# A nanobody against a Lactobacillus bacteriocin immunity protein

The target was a bacteriocin immunity protein from Lactobacillus.

Target sequence: METSSSEKLRQDIFNYLLRNENRDFEKDYQAIINTILIAVNAEDLYSMTNREVHYARLVFNKIMETRALVDGGKDE

Starting nanobody, numbered sequentially along the chain: QVQLVESGGGLVQAGDSLRLSCAASGRYFSIFAMGWFRQAPGKERERVASIFVEGDFIDYADSVKGRFTISRDNAKRTLYLQMNTLKPEDTAVYYCAALSYSDRFYWGQGTQVTVSS

Predicted starting complex, target first:
Amino acid sequence: METSSSEKLRQDIFNYLLRNENRDFEKDYQAIINTILIAVNAEDLYSMTNREVHYARLVFNKIMETRALVDGGKDE
Amino acid sequence: QVQLVESGGGLVQAGDSLRLSCAASGRYFSIFAMGWFRQAPGKERERVASIFVEGDFIDYADSVKGRFTISRDNAKRTLYLQMNTLKPEDTAVYYCAALSYSDRFYWGQGTQVTVSS
């Protein structure tokens, strides 16, 4: 079965949170999903067009980048 | 929309094994990932093991890696957790969880595992 672009994004979010364990997985997952949906003004991930998924991925990338900066690891 | 029922918990001694089962009913085709979580009294619920319903991805918490094995039987809509070399610190209520493609979590009622020394 081919993995759609939205499914790949969902998997990447899931796997990101696994690598950052020691949190409330459910709450963090829901928070990231809701932030993306608000930012791209979409109702859910599965119904997004490929264009919407592209912008959703940009939002997710910014979430990851920002968390890395907050953790004090990088000056950029 | 999805119901989860755990079974297989009990009282065992340190070093023993147990196998937990989680029967899923309802819209199983809508489930993206499943996993086991546990919660000891007075502690936060922690992830134990996770599996994608499709594909081969499996992940374990460090505290159980090498001792616990998660598996699934999609034909029976059942998730398993084989727990070997049990320790008193594994004592907890174990919960089956499912995550849907609509990004909703479903939880079972839990099954008690008690490991005495």
């Amino acid at each position: 079965m081919e993995t759609s672009s939205s499914e790949k994004l969902r998997q990447d979010i899931f796997n990101y949170l696994l690598r950052n364990e020691n949190r409330d997985f459910e709450k963090d997952y829901q928070a990231i999903i809701n932030t993306i949906l608000i930012a791209v003004n979409a109702e859910d991930l599965y119904s997004m067009t490929n264009r919407e998924v592209h912008y959703a991925r940009l939002v997710f990338n910014k979430i990851m980048e920002t968390r890395a900066l907050v953790d004090g690891g990088k000056d950029e | 929309q999805v119901q989860l029922v755990e079974s297989g918990g009990g009282l065992v001694q340190a070093g023993d094994s147990l196998r937990l089962s989680c029967a899923a009913s309802g819209r199983y085709f809508s489930i993206f990932a499943m996993g086991w979580f546990r919660q000891a009294p007075g502690k936060e619920r922690e992830r134990v093991a996770s599996i994608f319903v499709e594909g081969d991805f499996i992940d374990y918490a460090d505290s159980v890696k090498g001792r616990f094995t998660i598996s699934r039987d999609n034909a029976k809509r059942t998730l398993y957790l084989q727990m070997n070399t049990l320790k008193p610190e594994d004592t907890a209520v174990y919960y089956c969880a499912a995550l849907s493609y609509s990004d909703r979590f479903y939880w079972g009622q839990g099954t008690q595992v008690t490991v005495s020394s």

All structures and outcomes described here were predicted rather than measured, and real binding may differ.

## The CDRs around target Phe14 and Tyr29

The first step, L99F+Y101F+F105W in CDR3, was expected to reduce affinity sharply. Binder Leu99 had rested against target Phe14 and Tyr29, Tyr101 against target Glu7, and Phe105 against target Phe25, Glu26, Tyr29 and Gln30. The variant could not be placed reliably. Larger rings at 99 and 105 may have crowded this surface, but the three effects could not be separated.

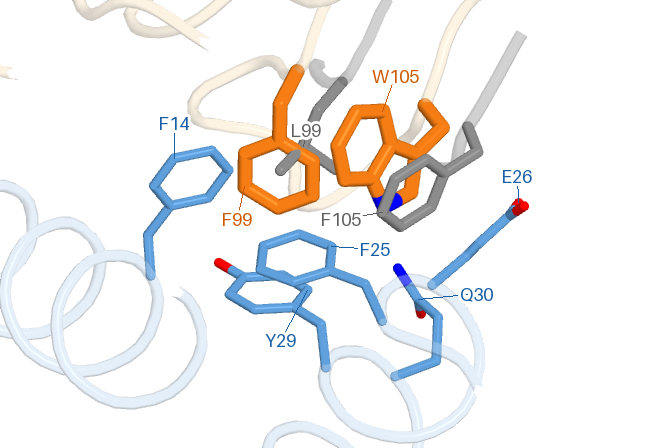
F105W and L99F with target Phe14, Phe25 and Tyr29, showing old side chains in gray, new ones in orange and target residues in blue. The close-ups each come from a single predicted structure, whose polar contacts are dashed; a bond that most other predictions lack is treated as absent in the text.

F32H+D59I was computed to be strongly unfavorable. In CDR1, Phe32 had covered target Arg10, Gln11 and Phe14, while Asp59 in CDR2 had touched target Leu18. No dependable complex emerged. The smaller, more polar histidine may have covered that patch poorly, although the branched isoleucine could also have been responsible.

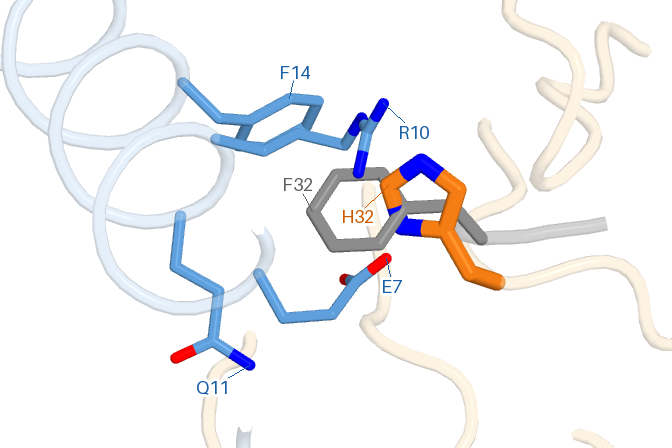
F32H, overlaid on the earlier pose, with target Glu7, Arg10, Gln11 and Phe14.

Next, F57N in CDR2 was expected to enhance affinity greatly. The phenylalanine had lain against target Asn15 and Leu18, whereas the asparagine hydrogen-bonded to Asn15. In the binder's framework, Arg45 gained a salt bridge to target Glu26, and Arg47 met target Phe25. Exchanging a bulky ring for a polar side chain probably let the whole nanobody settle better. This became the working design.

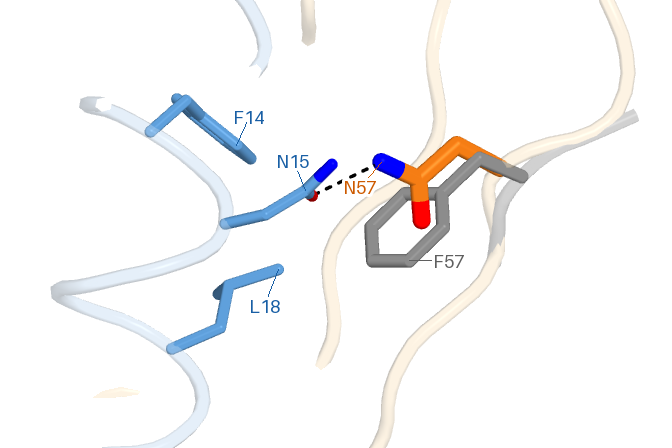
F57N with target Phe14, Asn15 and Leu18.

S50K+F105Y was computed to be highly unfavorable, leaving the binding mode uncertain. Ser50 in CDR2 had sat against target Phe14, plausibly a poor place for a long, charged lysine. The hydroxyl added at binder position 105 may also have lacked room near target Phe25 and Tyr29.

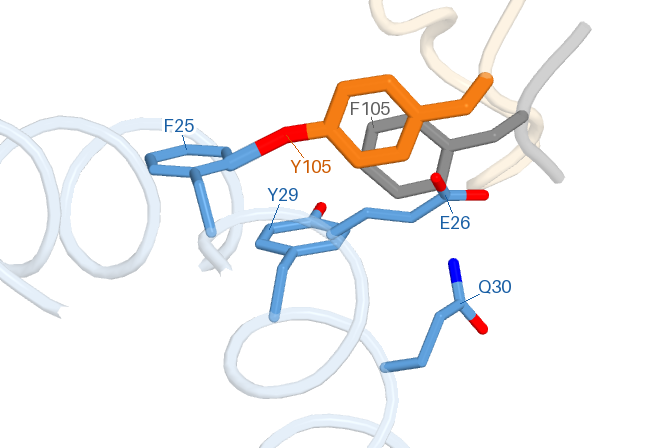
F105Y with target Phe25, Glu26, Tyr29 and Gln30.

With F32L+L99E+Y101S, affinity was expected to fall steeply, and no clear pose formed. The binder gave up the rings that had met target Phe14 and Glu7, and acquired a carboxylate where Leu99 had touched two target aromatics. Burying a charge is usually costly, though its share here was unknown.

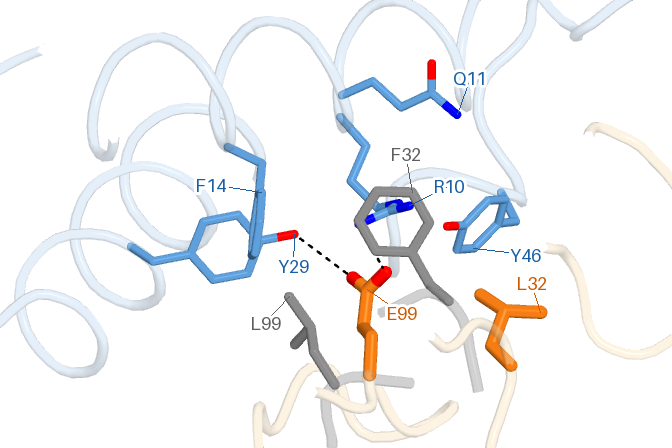
L99E and F32L with target Arg10, Gln11, Phe14 and Tyr29.

## CDR2 and the target helix bearing Asn15

F52Q alone was computed to be about neutral and was set aside. Binder Phe52 had contacted target Gln11 and Phe14; glutamine kept the Phe14 contact and hydrogen-bonded to target Asn15. Meanwhile, binder Asn57 lost its bond to Asn15, Ser50 eased away from target Phe14, and Tyr101 gained packing against target Arg10. The gains and losses apparently balanced.

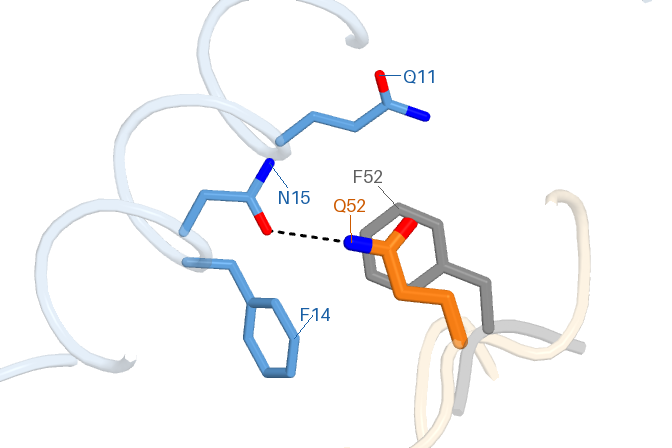
F52Q with target Gln11, Phe14 and Asn15.

N57K+Y101L was expected to reduce affinity substantially. The lysine only grazed target Asn15, losing the hydrogen bond. The leucine preserved the backbone bond to target Arg10 but leaned on target Tyr46 instead of Glu7. Both framework contacts gained with F57N disappeared, and binder Glu54 approached the like-charged target Glu7. A new contact between binder Phe52 and target Asn15 evidently did not compensate.

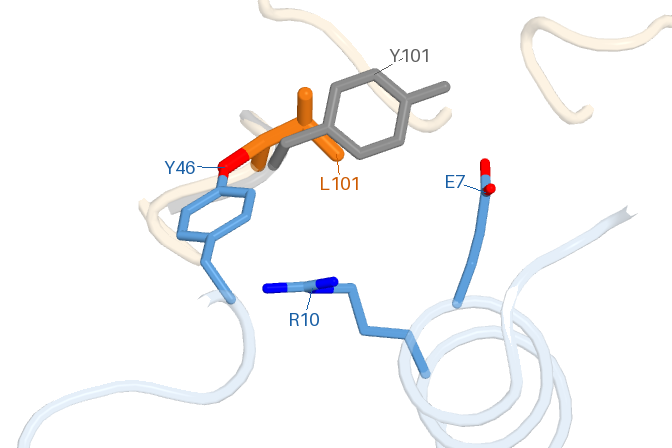
Y101L with target Glu7, Arg10 and Tyr46.

F52Q+G55N+S100L was computed to be favorable, and all three substitutions entered the working design. Binder Gln52 again took over the bond to target Asn15, with the same shifts at Ser50 and Tyr101, while binder Phe105 lost contact with target Gln30. Neither Gly55 in CDR2 nor Ser100 in CDR3 had engaged the target; now Asn55 brushed target Gln11 and Leu100 still had no lasting partner. Since F52Q alone had been neutral, the gain presumably needed at least one of the others, but the contacts did not explain it.

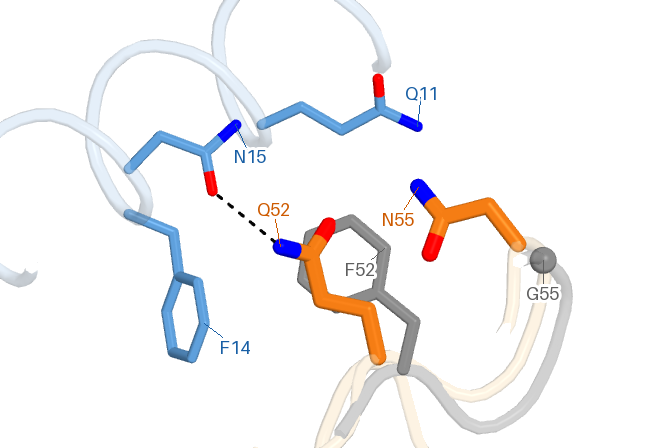
F52Q and G55N with target Gln11, Phe14 and Asn15.

## CDR1 and CDR3 over the aromatic patch

L99A+S102F+R104S was computed to be very unfavorable and gave no trustworthy pose. In CDR3, Ser102 had made no persistent contact and Arg104 had only skimmed target Gln30. Shortening Leu99, which had bridged target Phe14 and Tyr29, was therefore a natural suspect, though an unproven one.

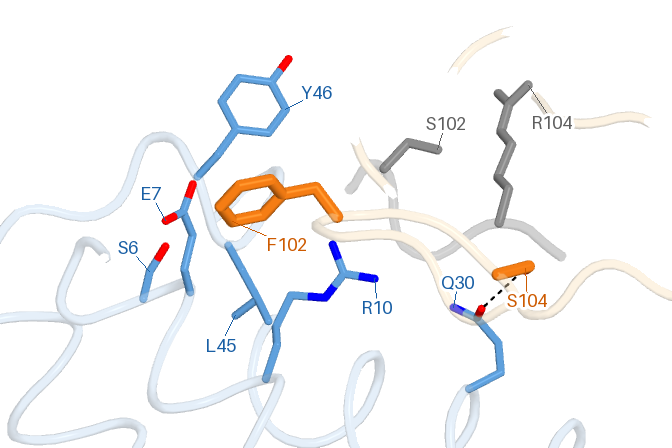
S102F and R104S with target Glu7, Arg10, Gln30 and Tyr46.

For F32V+F105R, a large reduction in affinity was expected. The nanobody lost one ring that had met target Phe14 and another that had met target Phe25 and Tyr29, and its placement became unclear. Arginine might in principle have paired with target Glu26, but nothing suggested that this offset the lost packing.

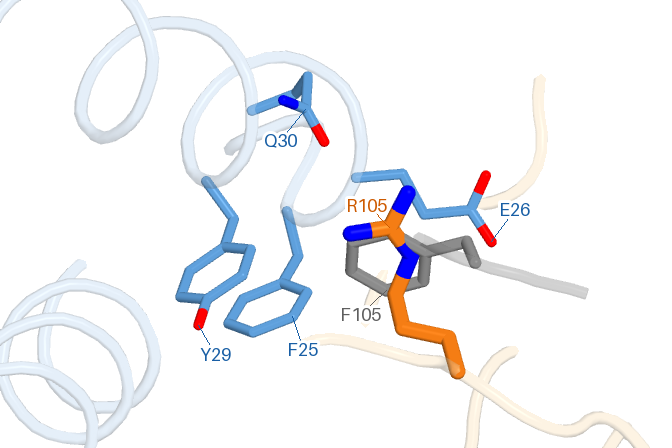
F105R with target Phe25, Glu26, Tyr29 and Gln30.

A33Q+F105T was computed to be markedly unfavorable, again without a convincing complex. Ala33 in CDR1 had pressed its methyl group against target Phe14, where glutamine may have been too large. Threonine was probably too small to replace the ring of binder Phe105.

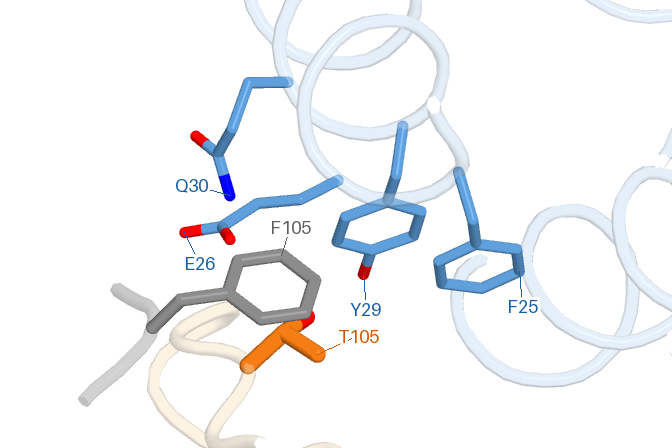
F105T with target Phe25, Glu26, Tyr29 and Gln30.

A33L+D59G+S102G was expected to reduce affinity severely, and no reliable arrangement was found. Leucine was another enlargement beside target Phe14, consistent with limited space there. However, the binder also lost the Asp59 side chain next to target Leu18, and two new glycines may have loosened its backbone.

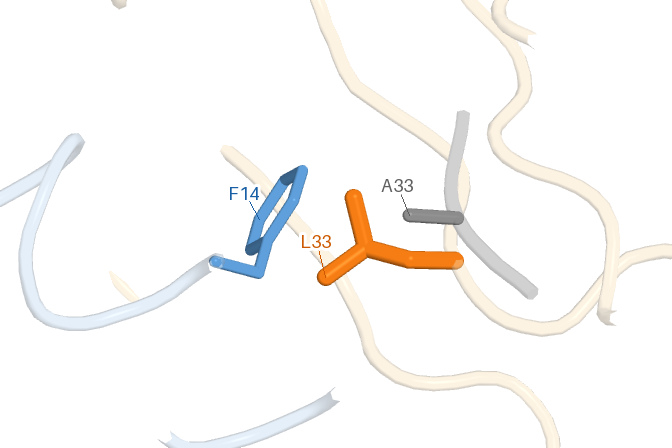
A33L with target Phe14.

## Polar positions in CDR2 and CDR3

Q52I+N57K was expected to leave affinity essentially unchanged and was not kept. Isoleucine maintained contact with target Phe14 but gave up the bond to target Asn15, which the lysine scarcely reached. Binder Asn57 had already disengaged. That hydrogen bond thus seemed dispensable, and the tolerance of lysine pointed toward Y101L in the earlier loss, although the backgrounds differed.

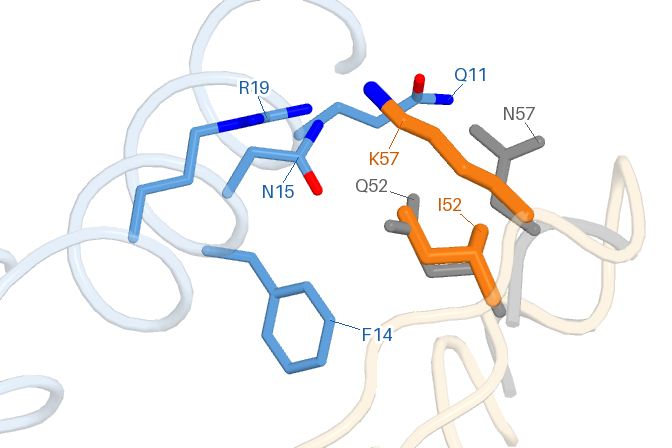
Q52I and N57K with target Gln11, Phe14, Asn15 and Arg19.

N55I+D103T was computed to be strongly unfavorable, with no well-defined pose. Binder Asn55 had been marginal, whereas Asp103 had formed a salt bridge to target Arg10, a hydrogen bond to target Tyr29 and a backbone hydrogen bond to target Gln30, while nestling against target Tyr29 and Ile33. Neutral threonine could not supply the salt bridge, making it the likelier cause.

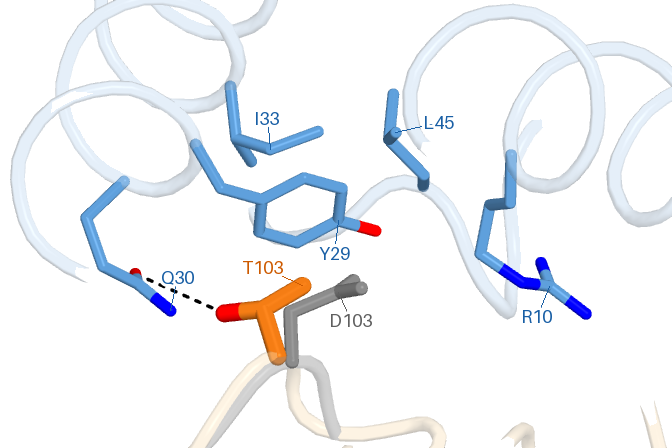
D103T with target Arg10, Tyr29, Gln30 and Ile33.

E54G+S102D was expected to enhance affinity and was carried forward. Neither position contacted the target steadily before or after, but binder Tyr101 gained a hydrogen bond to target Glu7. Moving a negative charge from CDR2 to CDR3 may have acted indirectly, through loop shape or electrostatics; neither substitution was tested alone.

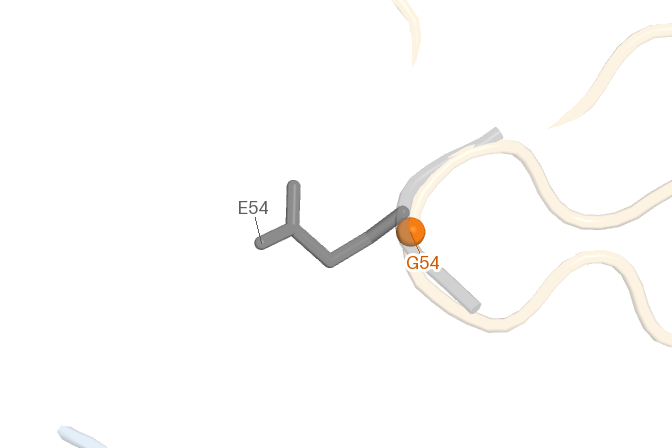
E54G, with no target residue near enough to be drawn.

S50A+L99M+R104G was computed to be highly unfavorable, and the pose shifted. Binder Ala50 sat against target Phe14, which serine had only grazed, while Met99 left Phe14 for target Phe25 and kept Tyr29. Binder Gly104 skimmed target Tyr29 instead of Gln30. Hydrogen bonds appeared from binder Asn57, Leu100 and Tyr101 to target Asn15, Tyr29 and Leu45, respectively, but binder Phe32, Arg47 and Gln52 lost their respective contacts with target Gln11, Phe25 and Asn15. The new bonds apparently did not repay the disturbed packing.

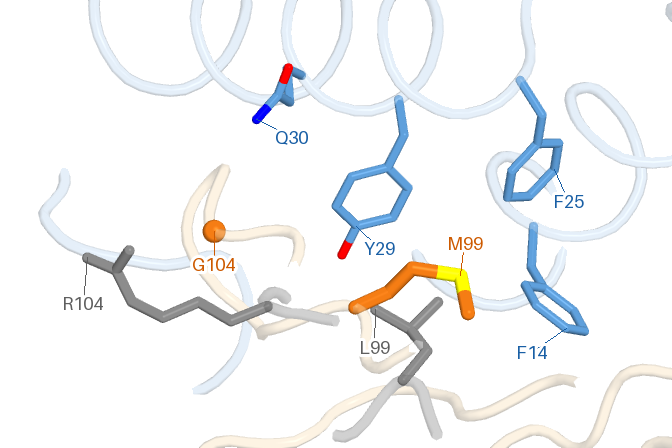
L99M and R104G with target Phe14, Phe25, Tyr29 and Gln30.

## The whole interface

The best design carried F52Q+E54G+G55N+F57N+S100L+S102D. It had a well-defined predicted interface and was expected to bind far more strongly than the starting nanobody.

Final sequence: QVQLVESGGGLVQAGDSLRLSCAASGRYFSIFAMGWFRQAPGKERERVASIQVGNDNIDYADSVKGRFTISRDNAKRTLYLQMNTLKPEDTAVYYCAALLYDDRFYWGQGTQVTVSS

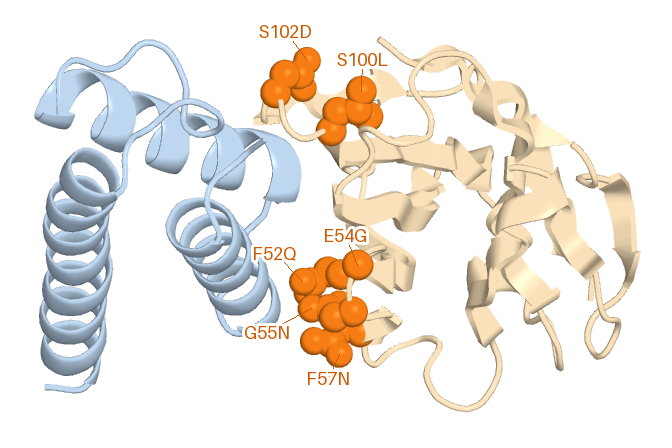
The final complex, with the target pale blue, the binder pale orange and side chains that differ from the start as orange spheres.

The predictions favored preserving a close hydrophobic fit over target Phe14, Phe25 and Tyr29, using phenylalanines at binder positions 32 and 105, a small residue at 33 and leucine at 99. They also favored keeping an acid at 103 for target Arg10 and a tyrosine at 101 for target Glu7. These preferences were inferred from combined substitutions. Around this core, binder Asp59 met target Leu18, and the framework contributed Phe37 against target Phe25, Trp107 bonded to target Glu26 and Arg47 paired with target Glu21.

The computed gains came at the periphery, most clearly from replacing the ring at binder position 57 with a small polar side chain, while position 52 tolerated phenylalanine, glutamine or isoleucine. The predictions disfavored combinations that resized the core side chains, put charge against the target's aromatic patch or removed the salt bridge to target Arg10.